Substitutions in a nanobody designed against a Flavobacterium DinB family protein

The starting nanobody lay across a largely helical face of its target, a DinB family protein from Flavobacterium.

Target sequence: MNRQGAVGALLDIYEQTISDLKNVIKDISDNDLTKILDKKTTNEDCRSIQTILTHVVSSGYSYAISIHNYKENNVERPEKILRLTIAEYLNDLTDVFAFTENVFKEIKDDELEQPVNSLKMQTSWGQCYDIEQITEHAIVHILRHKRQIERMKRDKL

Starting nanobody: QVQLVETGGGLVQAGGSLRLSCAASGNISDFNRMGWYRQAPGKQRELVAAIFRRGETNYADSVQGRFTISRDNAKNAVYLQMNSLTPEDTAVYFCNARIFTFKTLPPFRDYWGQGTQVTVSS

A model of the two together, with the target as the first chain:
């Protein structure tokens, strides 16, 4: 179902991107989930499908919470959780989108863009974003890691 | 405060079926998701099935095609139909519900039932 407005369009794209990632991982065995597939990386989050998915879920909460705190303050990102099953990550991906959707219930289309840099949110990772920019970042972040997992499936599994 | 009460557990022979029910004291349409977990002796609790507010379902690989989760908002209950049972399905089955809240970390509150025993004999 297509949502309305600019917020609706972002949420529809985000939802589809989440769905696409879920489709990529649904046939991965729980045994393959935890295999260390990139021993050469210095990035702990990219060593296995497990750590990549934990990073994607945790980052998704961070993006949504940044938007929430921009308006209301006082919510912290949940602790990272390493899951032992693909089914749990499928739940986590659905949960983080549902949480993101809930955060956007209070966001109107005219709140997406902030042209004045000093009024943008300052993220914990050093970027300065309005709501539209952090949402676009969230979507692309999933796409980058989906591509990474697809490569691992082809080359290492 | 939400209370979840499971019923429908018991002893069944391999190949048989059981239907678990989870009655909730709160309005289940308010939950982000409900689901079933199970725990065999000496093992960690594991996800069995989940159903989300909009009706999407998700299943553990070990039960896919054999188990079906469903929801009845009018009866304020969630069900797990378990078919083609094997001894490996023997466990205590717990109903779970999750609701969004900005007052906790993580930003969810989980509620759990007391559990119902399912025993599958060979």
């Amino acid at each position: 179902m297509n949502r309305q407005g600019a917020v609706g369009a972002l949420l529809d794209i985000y939802e589809q991107t989440i769905s696409d990632l879920k489709n990529v991982i649904k046939d991965i065995s729980d045994n393959d989930l935890t295999k260390i597939l990139d021993k050469k990386t210095t990035n702990e989050d990219c060593r296995s499908i497990q750590t990549i998915l934990t990073h994607v879920v945790s980052s998704g909460y961070s993006y949504a919470i940044s938007i929430h705190n921009y308006k209301e303050n006082n919510v912290e990102r949940p602790e990272k959780i390493l899951r032992l099953t693909i089914a749990e990550y499928l739940n986590d991906l659905t949960d983080v989108f549902a949480f993101t959707e809930n955060v956007f219930k209070e966001i109107k289309d005219d709140e997406l863009e902030q042209p004045v840099n000093s009024l943008k949110m300052q993220t914990s990772w050093g970027q300065c974003y309005d709501i539209e920019q952090i949402t676009e970042h969230a979507i692309v972040h999933i796409l980058r890691h989906k591509r990474q997992i697809e490569r691992m499936k082809r080359d290492k599994l | 405060q939400v209370q979840l009460v499971e019923t429908g557990g018991g002893l069944v022979q391999a190949g048989g079926s059981l239907r678990l029910s989870c009655a909730a004291s709160g309005n289940i349409s308010d939950f982000n998701r409900m689901g079933w977990y199970r725990q065999a002796p000496g093992k960690q609790r594991e996800l069995v099935a989940a159903i989300f507010r909009r009706g999407e379902t998700n299943y553990a690989d070990s039960v896919q095609g054999r188990f079906t989760i469903s929801r009845d908002n009018a009866k304020n209950a969630v069900y797990l139909q378990m078919n083609s049972l094997t001894p490996e399905d023997t466990a205590v089955y717990f109903c779970n519900a999750r609701i969004f809240t900005f007052k906790t970390l993580p930003p969810f509150r989980d509620y759990w039932g007391q559990g119902t025993q399912v025993t599958v004999s060979s």

Each chain is numbered sequentially, without an antibody numbering scheme. The nanobody's CDR2 loop met target Ala87 to Thr94, while CDR3 covered a mostly hydrophobic patch around target Pro78 and Phe99. Between them, binder Arg33 (CDR1) and Arg98 (CDR3) formed salt bridges with target Asp95. All structures and changes in binding described here were computed, and none was measured.

Trial 1. Arg33Lys + Tyr59Trp + Phe100Asn altered a partner of target Asp95, a CDR2 residue grazing target Ala87, and a CDR3 ring against target Ala98 and Phe99. Predicted binding was greatly reduced relative to the start. Lys33 kept the salt bridge, but Asn100 lost Ala98, suggesting that a small polar side chain covered this patch poorly.

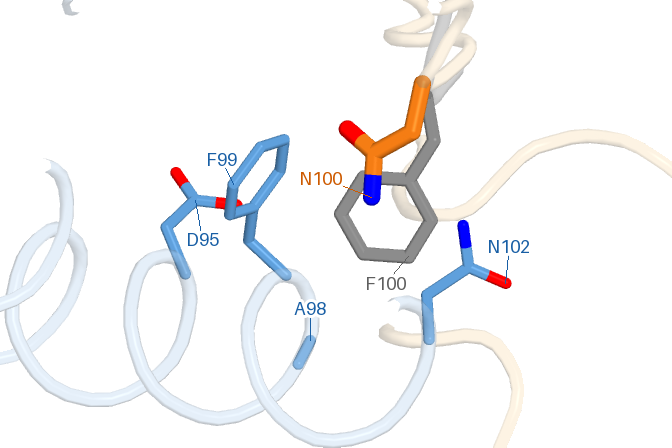
Phe100Asn near target Asp95, Ala98, Phe99 and Asn102, with the old side chain gray, the new one orange and target residues blue. Dashes in these pictures mark polar contacts in a single prediction; a bond that most other predictions lack is treated as absent in the text.

Trial 2. Phe52Trp + Asn58Glu + Arg98Glu replaced a CDR2 ring against target Asn91 and Thr94, a CDR2 hydrogen-bond partner of target Ala87 and Asn91, and one bridge to target Asp95. The predicted effect was strongly negative. No reliable binding arrangement emerged; Glu98 may have repelled Asp95.

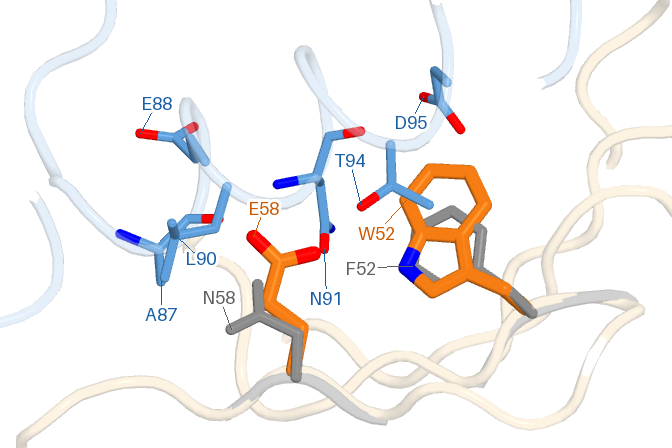
Phe52Trp + Asn58Glu laid onto the earlier pose, near target Ala87, Asn91, Thr94 and Asp95.

Trial 3. Phe52Arg + Arg54Asn + Glu56Tyr removed the same ring and CDR2's salt bridges to target Glu101 and Lys22. The combination was predicted to be highly deleterious. Its placement was uncertain, perhaps because both charge pairs were gone.

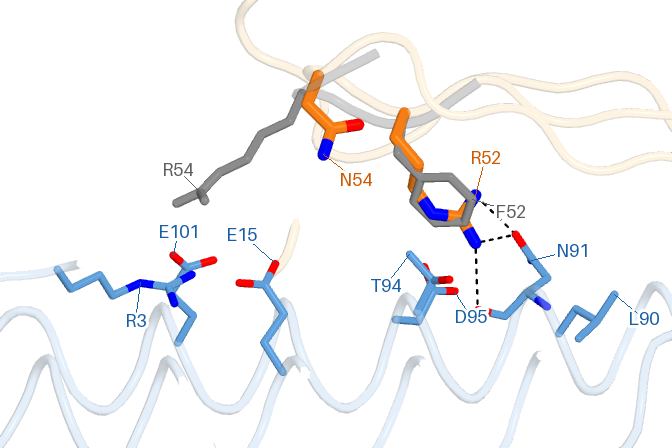
Phe52Arg + Arg54Asn near target Glu15, Asn91, Thr94 and Glu101.

Trial 4. Phe100Ile + Pro107Tyr changed CDR3 residues lying against target Ala98 and Phe99, and Pro78 and Phe99, respectively. Predicted affinity was higher, making this the best design so far. Ile100 kept both partners, reached target Asp95 and hydrogen-bonded through its backbone to target Asn102. Tyr107 added target Val75 and a hydrogen bond to the target Glu76 backbone. Either residue's broader coverage could have helped.

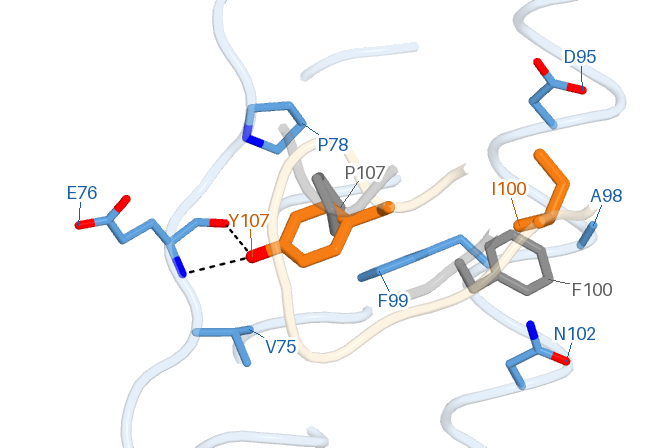
Phe100Ile + Pro107Tyr among target Val75, Glu76, Pro78, Ala98, Phe99 and Asn102.

Trial 5. Arg33Asn + Tyr59Phe + Leu105Val affected the arginine paired with target Asp95, the tyrosine near target Ala87, and a CDR3 leucine against target Glu76 and Pro78. Predicted affinity was much lower than that of the best design so far. Asn33 offered only a neutral hydrogen bond, and the shorter Val105 lost Pro78. The missing charge pair was a plausible cause.

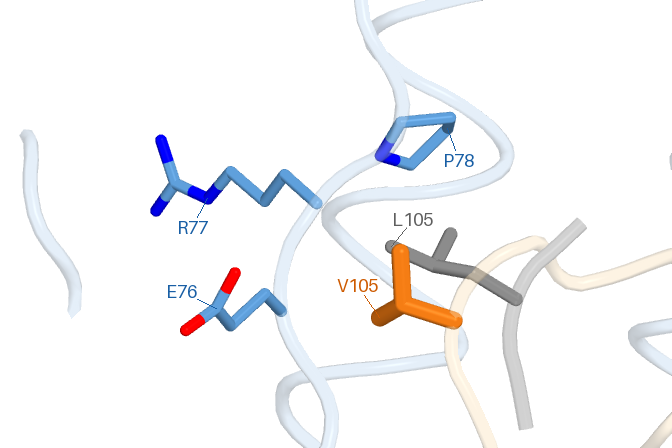
Leu105Val beside target Glu76, Arg77 and Pro78.

Trial 6. Phe52Glu + Arg54Ile + Thr101Leu replaced the ring on target Asn91 and Thr94, an arginine now bridging to target Glu15, and a CDR3 residue skimming target Phe99 and Asn102. The predicted effect was negative. Glu52 put a like charge near target Asp95 and Ile54 had no lasting partner, both probably poor matches for these acidic surroundings.

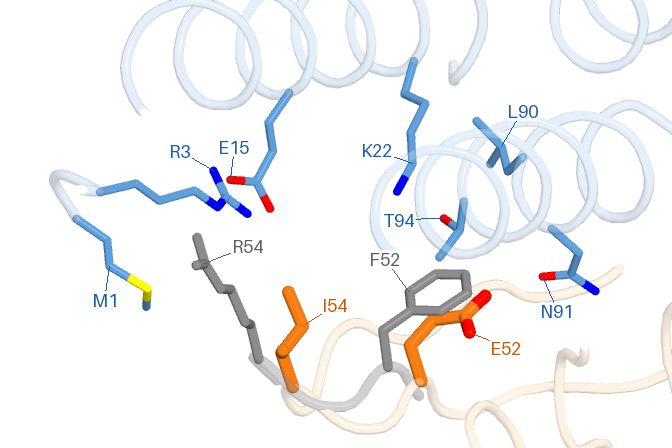
Phe52Glu + Arg54Ile near target Arg3, Glu15, Asn91 and Thr94.

Trial 7. Arg33Lys + Ile100Tyr + Lys103Phe altered a bridge to target Asp95, the isoleucine on target Ala98 and Phe99, and a CDR3 lysine paired with target Glu72 and Glu106. Predicted binding was reduced. Lys33 retained its bridge and Tyr100 hydrogen-bonded to Asp95, but Phe103 kept only its contact with target His68. Its lost salt bridges may have outweighed the new bonds.

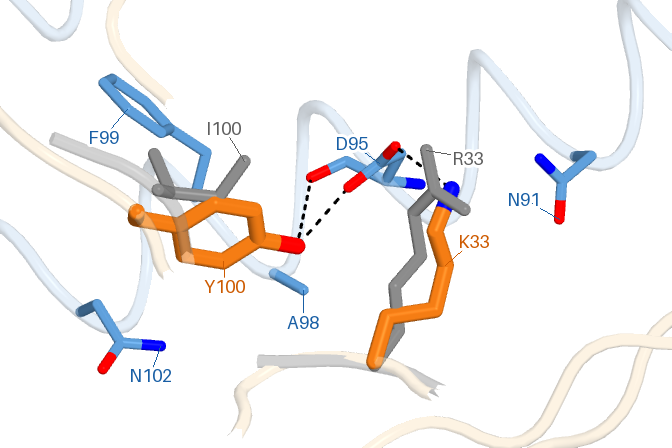
Ile100Tyr + Arg33Lys near target Asp95, Ala98 and Phe99, with the old binder laid onto the new pose.

Trial 8. Thr57Ile + Thr104Gly + Tyr107Pro changed two threonines without stable target contacts, in CDR2 and CDR3, and the tyrosine spanning target Val75, Glu76, Pro78 and Phe99. The set was predicted to be beneficial and became the best design so far. The restored Pro107 gave up Glu76 but reached target Tyr61; Ile57 remained unengaged, and Gly104 brushed Val75. Glycine's flexibility and proline's rigidity may together have suited the loop's shape.

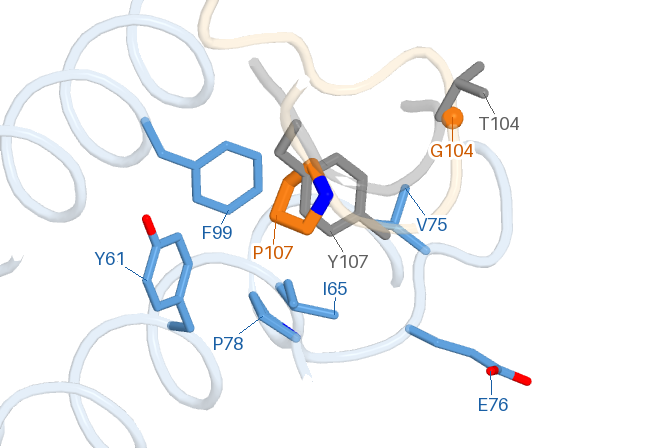
Tyr107Pro + Thr104Gly near target Tyr61, Val75, Pro78 and Phe99.

Trial 9. Asn32Leu + Phe102Leu replaced a CDR1 residue just reaching target Ala98 and a CDR3 ring against target His68, Phe99 and Asn102. Predicted binding was essentially unchanged, and the pair was not kept. Leu32 met target Asp95 and Ala98, and the Leu102 backbone hydrogen-bonded to His68. Binder Ile100 lost its bond to target Asn102, so gains and losses may have cancelled.

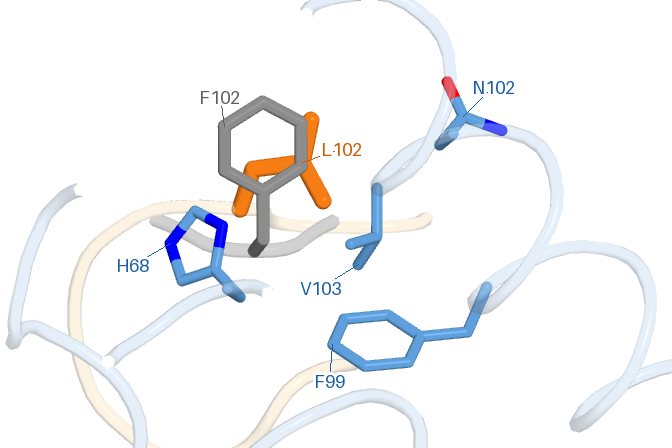
Phe102Leu beside target His68, Phe99, Asn102 and Val103.

Trial 10. Phe52Trp + Arg54Lys + Pro107Leu altered the ring on target Asn91 and Thr94, the arginine bridging target Glu15 and Glu101, and the proline contacting target Tyr61, Val75, Pro78 and Phe99. Predicted affinity was far lower. Although Trp52 hydrogen-bonded to target Asp95, Lys54 lost Glu15 and Leu107 lost Val75. Lysine may have spanned two acids less readily than arginine's broad guanidinium group.

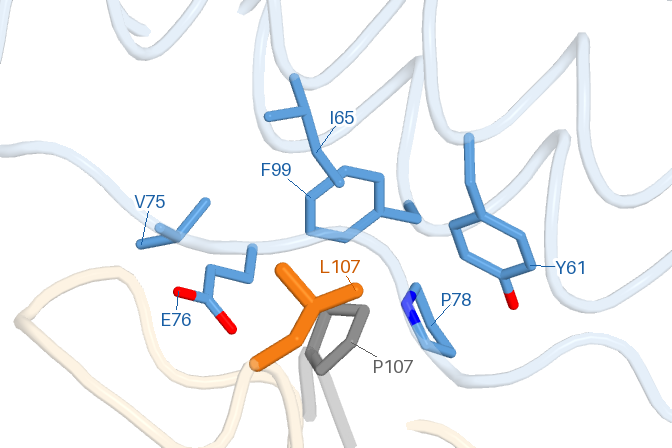
Pro107Leu near target Tyr61, Val75, Pro78 and Phe99.

Trial 11. Glu56Arg + Asn58Phe + Phe102Thr removed CDR2's links to target Lys22, Thr94 and Asn91, and the ring against target His68 and Phe99. The predicted effect was severely negative. The nanobody adopted another pose, with Arg56 and Phe58 near target Glu106 and Thr102 along target Glu76 to Glu79. Reversing the charge opposite Lys22 may have disfavored the original arrangement.

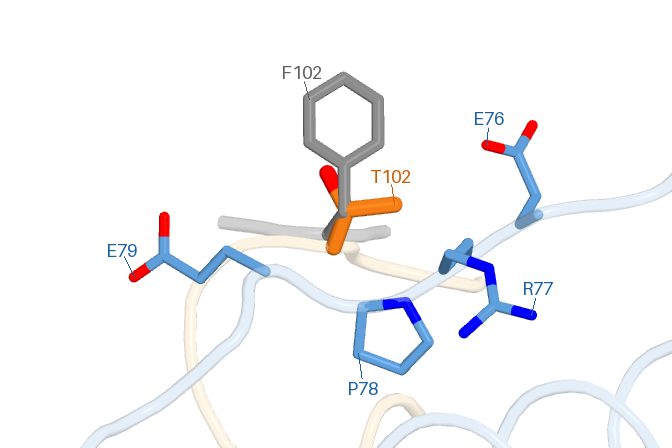
Phe102Thr beside target Glu76 to Glu79, with the old binder laid onto the new pose.

Trial 12. Arg33Leu + Arg54Lys + Pro106Val changed the partners of target Asp95, of target Glu15 and Glu101, and, in CDR3, of target Pro78. These substitutions were predicted to be deleterious. Leu33 scarcely reached Asp95, Lys54 again bridged only Glu101, and Val106 left Pro78. Weaker charge pairing probably contributed.

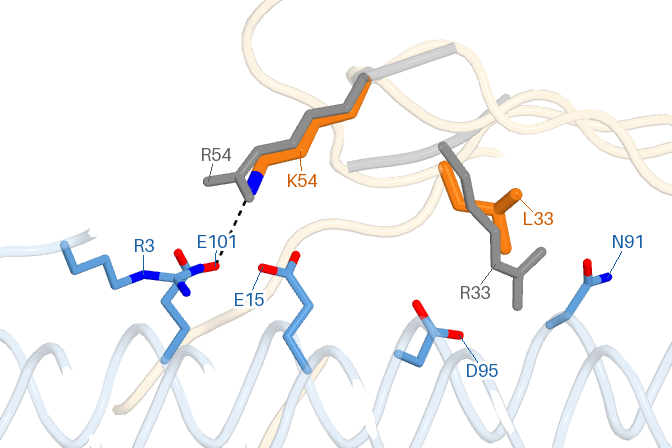
Arg54Lys + Arg33Leu near target Glu15, Asp95 and Glu101.

Trial 13. Arg33Tyr + Asn58Ser + Gly104Lys replaced a bridge to target Asp95, the asparagine against target Leu90 and Asn91, and the glycine near target Val75. Predicted binding was sharply reduced. The complex could not be modelled reliably, leaving the cause unclear, although two polar anchors had been changed at once.

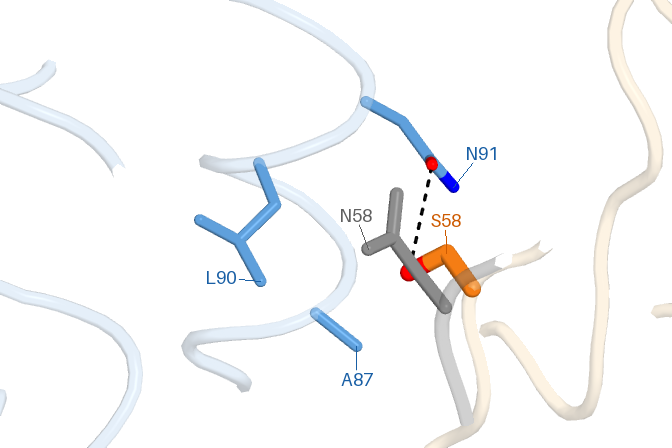
Asn58Ser near target Ala87, Leu90 and Asn91.

Trial 14. Arg98Tyr + Leu105Ile altered the other bridge to target Asp95 and the leucine against target Val75 and Glu76. The pair was predicted to be neutral and was not retained. Tyr98 rested against Asp95, and Ile105 touched only Glu76. The bridge from position 98 thus appeared dispensable, perhaps because binder Arg33 still paired with the acid.

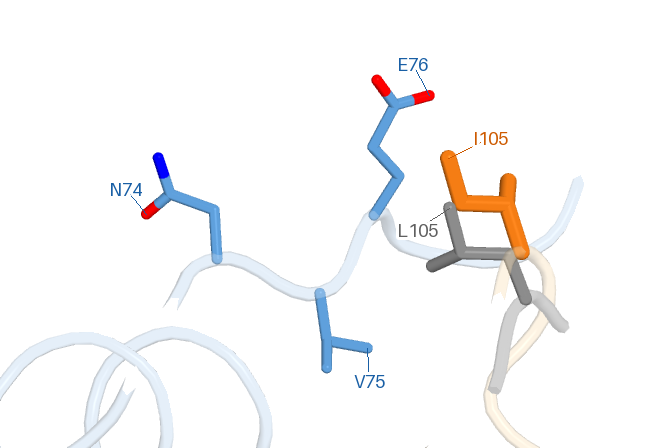
Leu105Ile beside target Asn74, Val75 and Glu76.

Trial 15. Thr101Ser + Phe102Leu + Leu105Lys changed CDR3 residues grazing target Phe99, lying against target His68, Phe99 and Asn102, and touching target Val75 and Glu76, respectively. Predicted binding was improved, giving a new best design so far. Leu102 kept all three partners and added a backbone hydrogen bond to His68. Ser101 remained peripheral, while Lys105 made no persistent contact and may have been better suited to solvent. Since Phe102Leu had been part of a neutral pair in trial 9, it could not be credited alone.

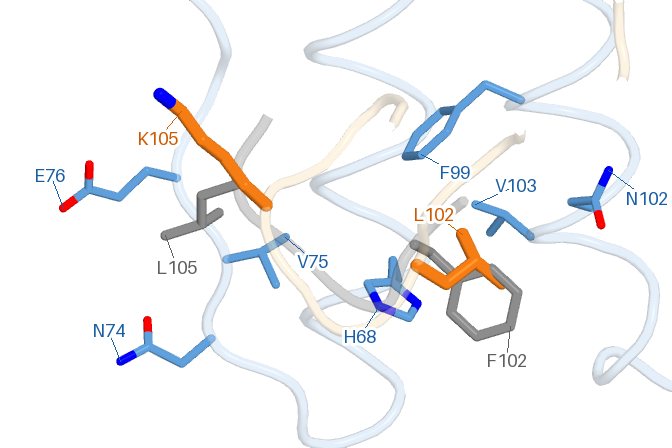
Phe102Leu + Leu105Lys near target His68, Val75, Glu76, Phe99 and Asn102.

Trial 16. Asn32Asp + Arg54His + Pro107Asn replaced a hydrogen-bond partner of target Asp95, the bridge to target Glu15 and Glu101, and the proline on target Tyr61, Pro78 and Phe99. Predicted affinity was lower. Asp32 disengaged, possibly repelled by Asp95, and His54 bridged neither glutamate. Asn107 hydrogen-bonded to the target Glu76 backbone but lost Tyr61 and Pro78, probably a poor exchange.

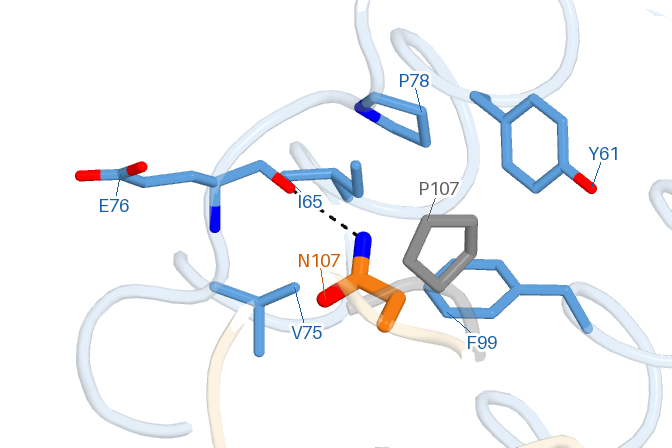
Pro107Asn near target Tyr61, Glu76, Pro78 and Phe99.

Trial 17. Phe52Trp + Leu102Ile + Pro107Ala altered the ring on target Asn91, Thr94 and Asp95, the leucine on target His68, Phe99 and Asn102, and the same proline. The predicted effect was large and negative. Trp52 again hydrogen-bonded to Asp95, but Ile102 lost target Asn102 and Ala107 lost target Tyr61. A poorer fit of CDR3 or tryptophan's bulk may have been responsible.

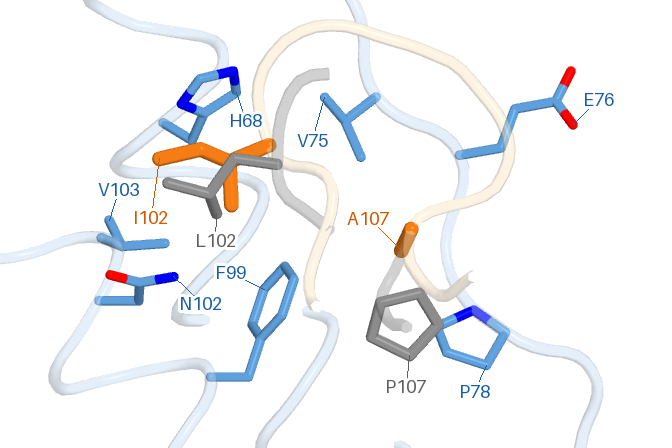
Leu102Ile + Pro107Ala near target His68, Pro78, Phe99 and Asn102.

The best design overall came from trial 15. It carried Thr57Ile + Phe100Ile + Thr101Ser + Phe102Leu + Thr104Gly + Leu105Lys, had a confidently modelled interface, and was predicted to bind far better than the start.

Final nanobody: QVQLVETGGGLVQAGGSLRLSCAASGNISDFNRMGWYRQAPGKQRELVAAIFRRGEINYADSVQGRFTISRDNAKNAVYLQMNSLTPEDTAVYFCNARIISLKGKPPFRDYWGQGTQVTVSS

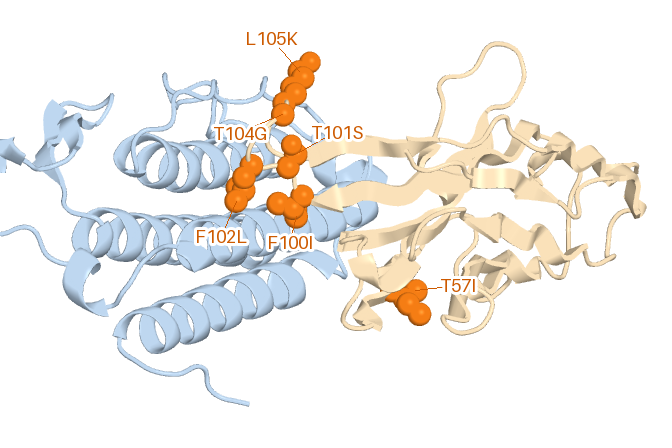
The final complex, with the target pale blue, the binder pale orange and side chains that differ from the start as orange spheres.

Because substitutions were always combined, preferences at single positions remained inferences. On the polar side of the site, the predictions favored Arg33 against target Asp95, Arg54 between target Glu15 and Glu101, Glu56 opposite target Lys22, Asn58 beside target Asn91, and Phe52 over target Asn91 and Thr94. Every variant that changed one of these had lower predicted affinity, even with lysine for arginine or tryptophan for phenylalanine.

Around target Phe99, the predictions favored compact hydrophobic side chains in CDR3: Ile100, Leu102, Pro106 and Pro107. Binder position 98 tolerated tyrosine, and position 105 needed no stable contact. The predictions argued against placing acids near target Asp95, reversing the charge opposite target Lys22, and putting small polar residues at binder positions 100, 102 or 107.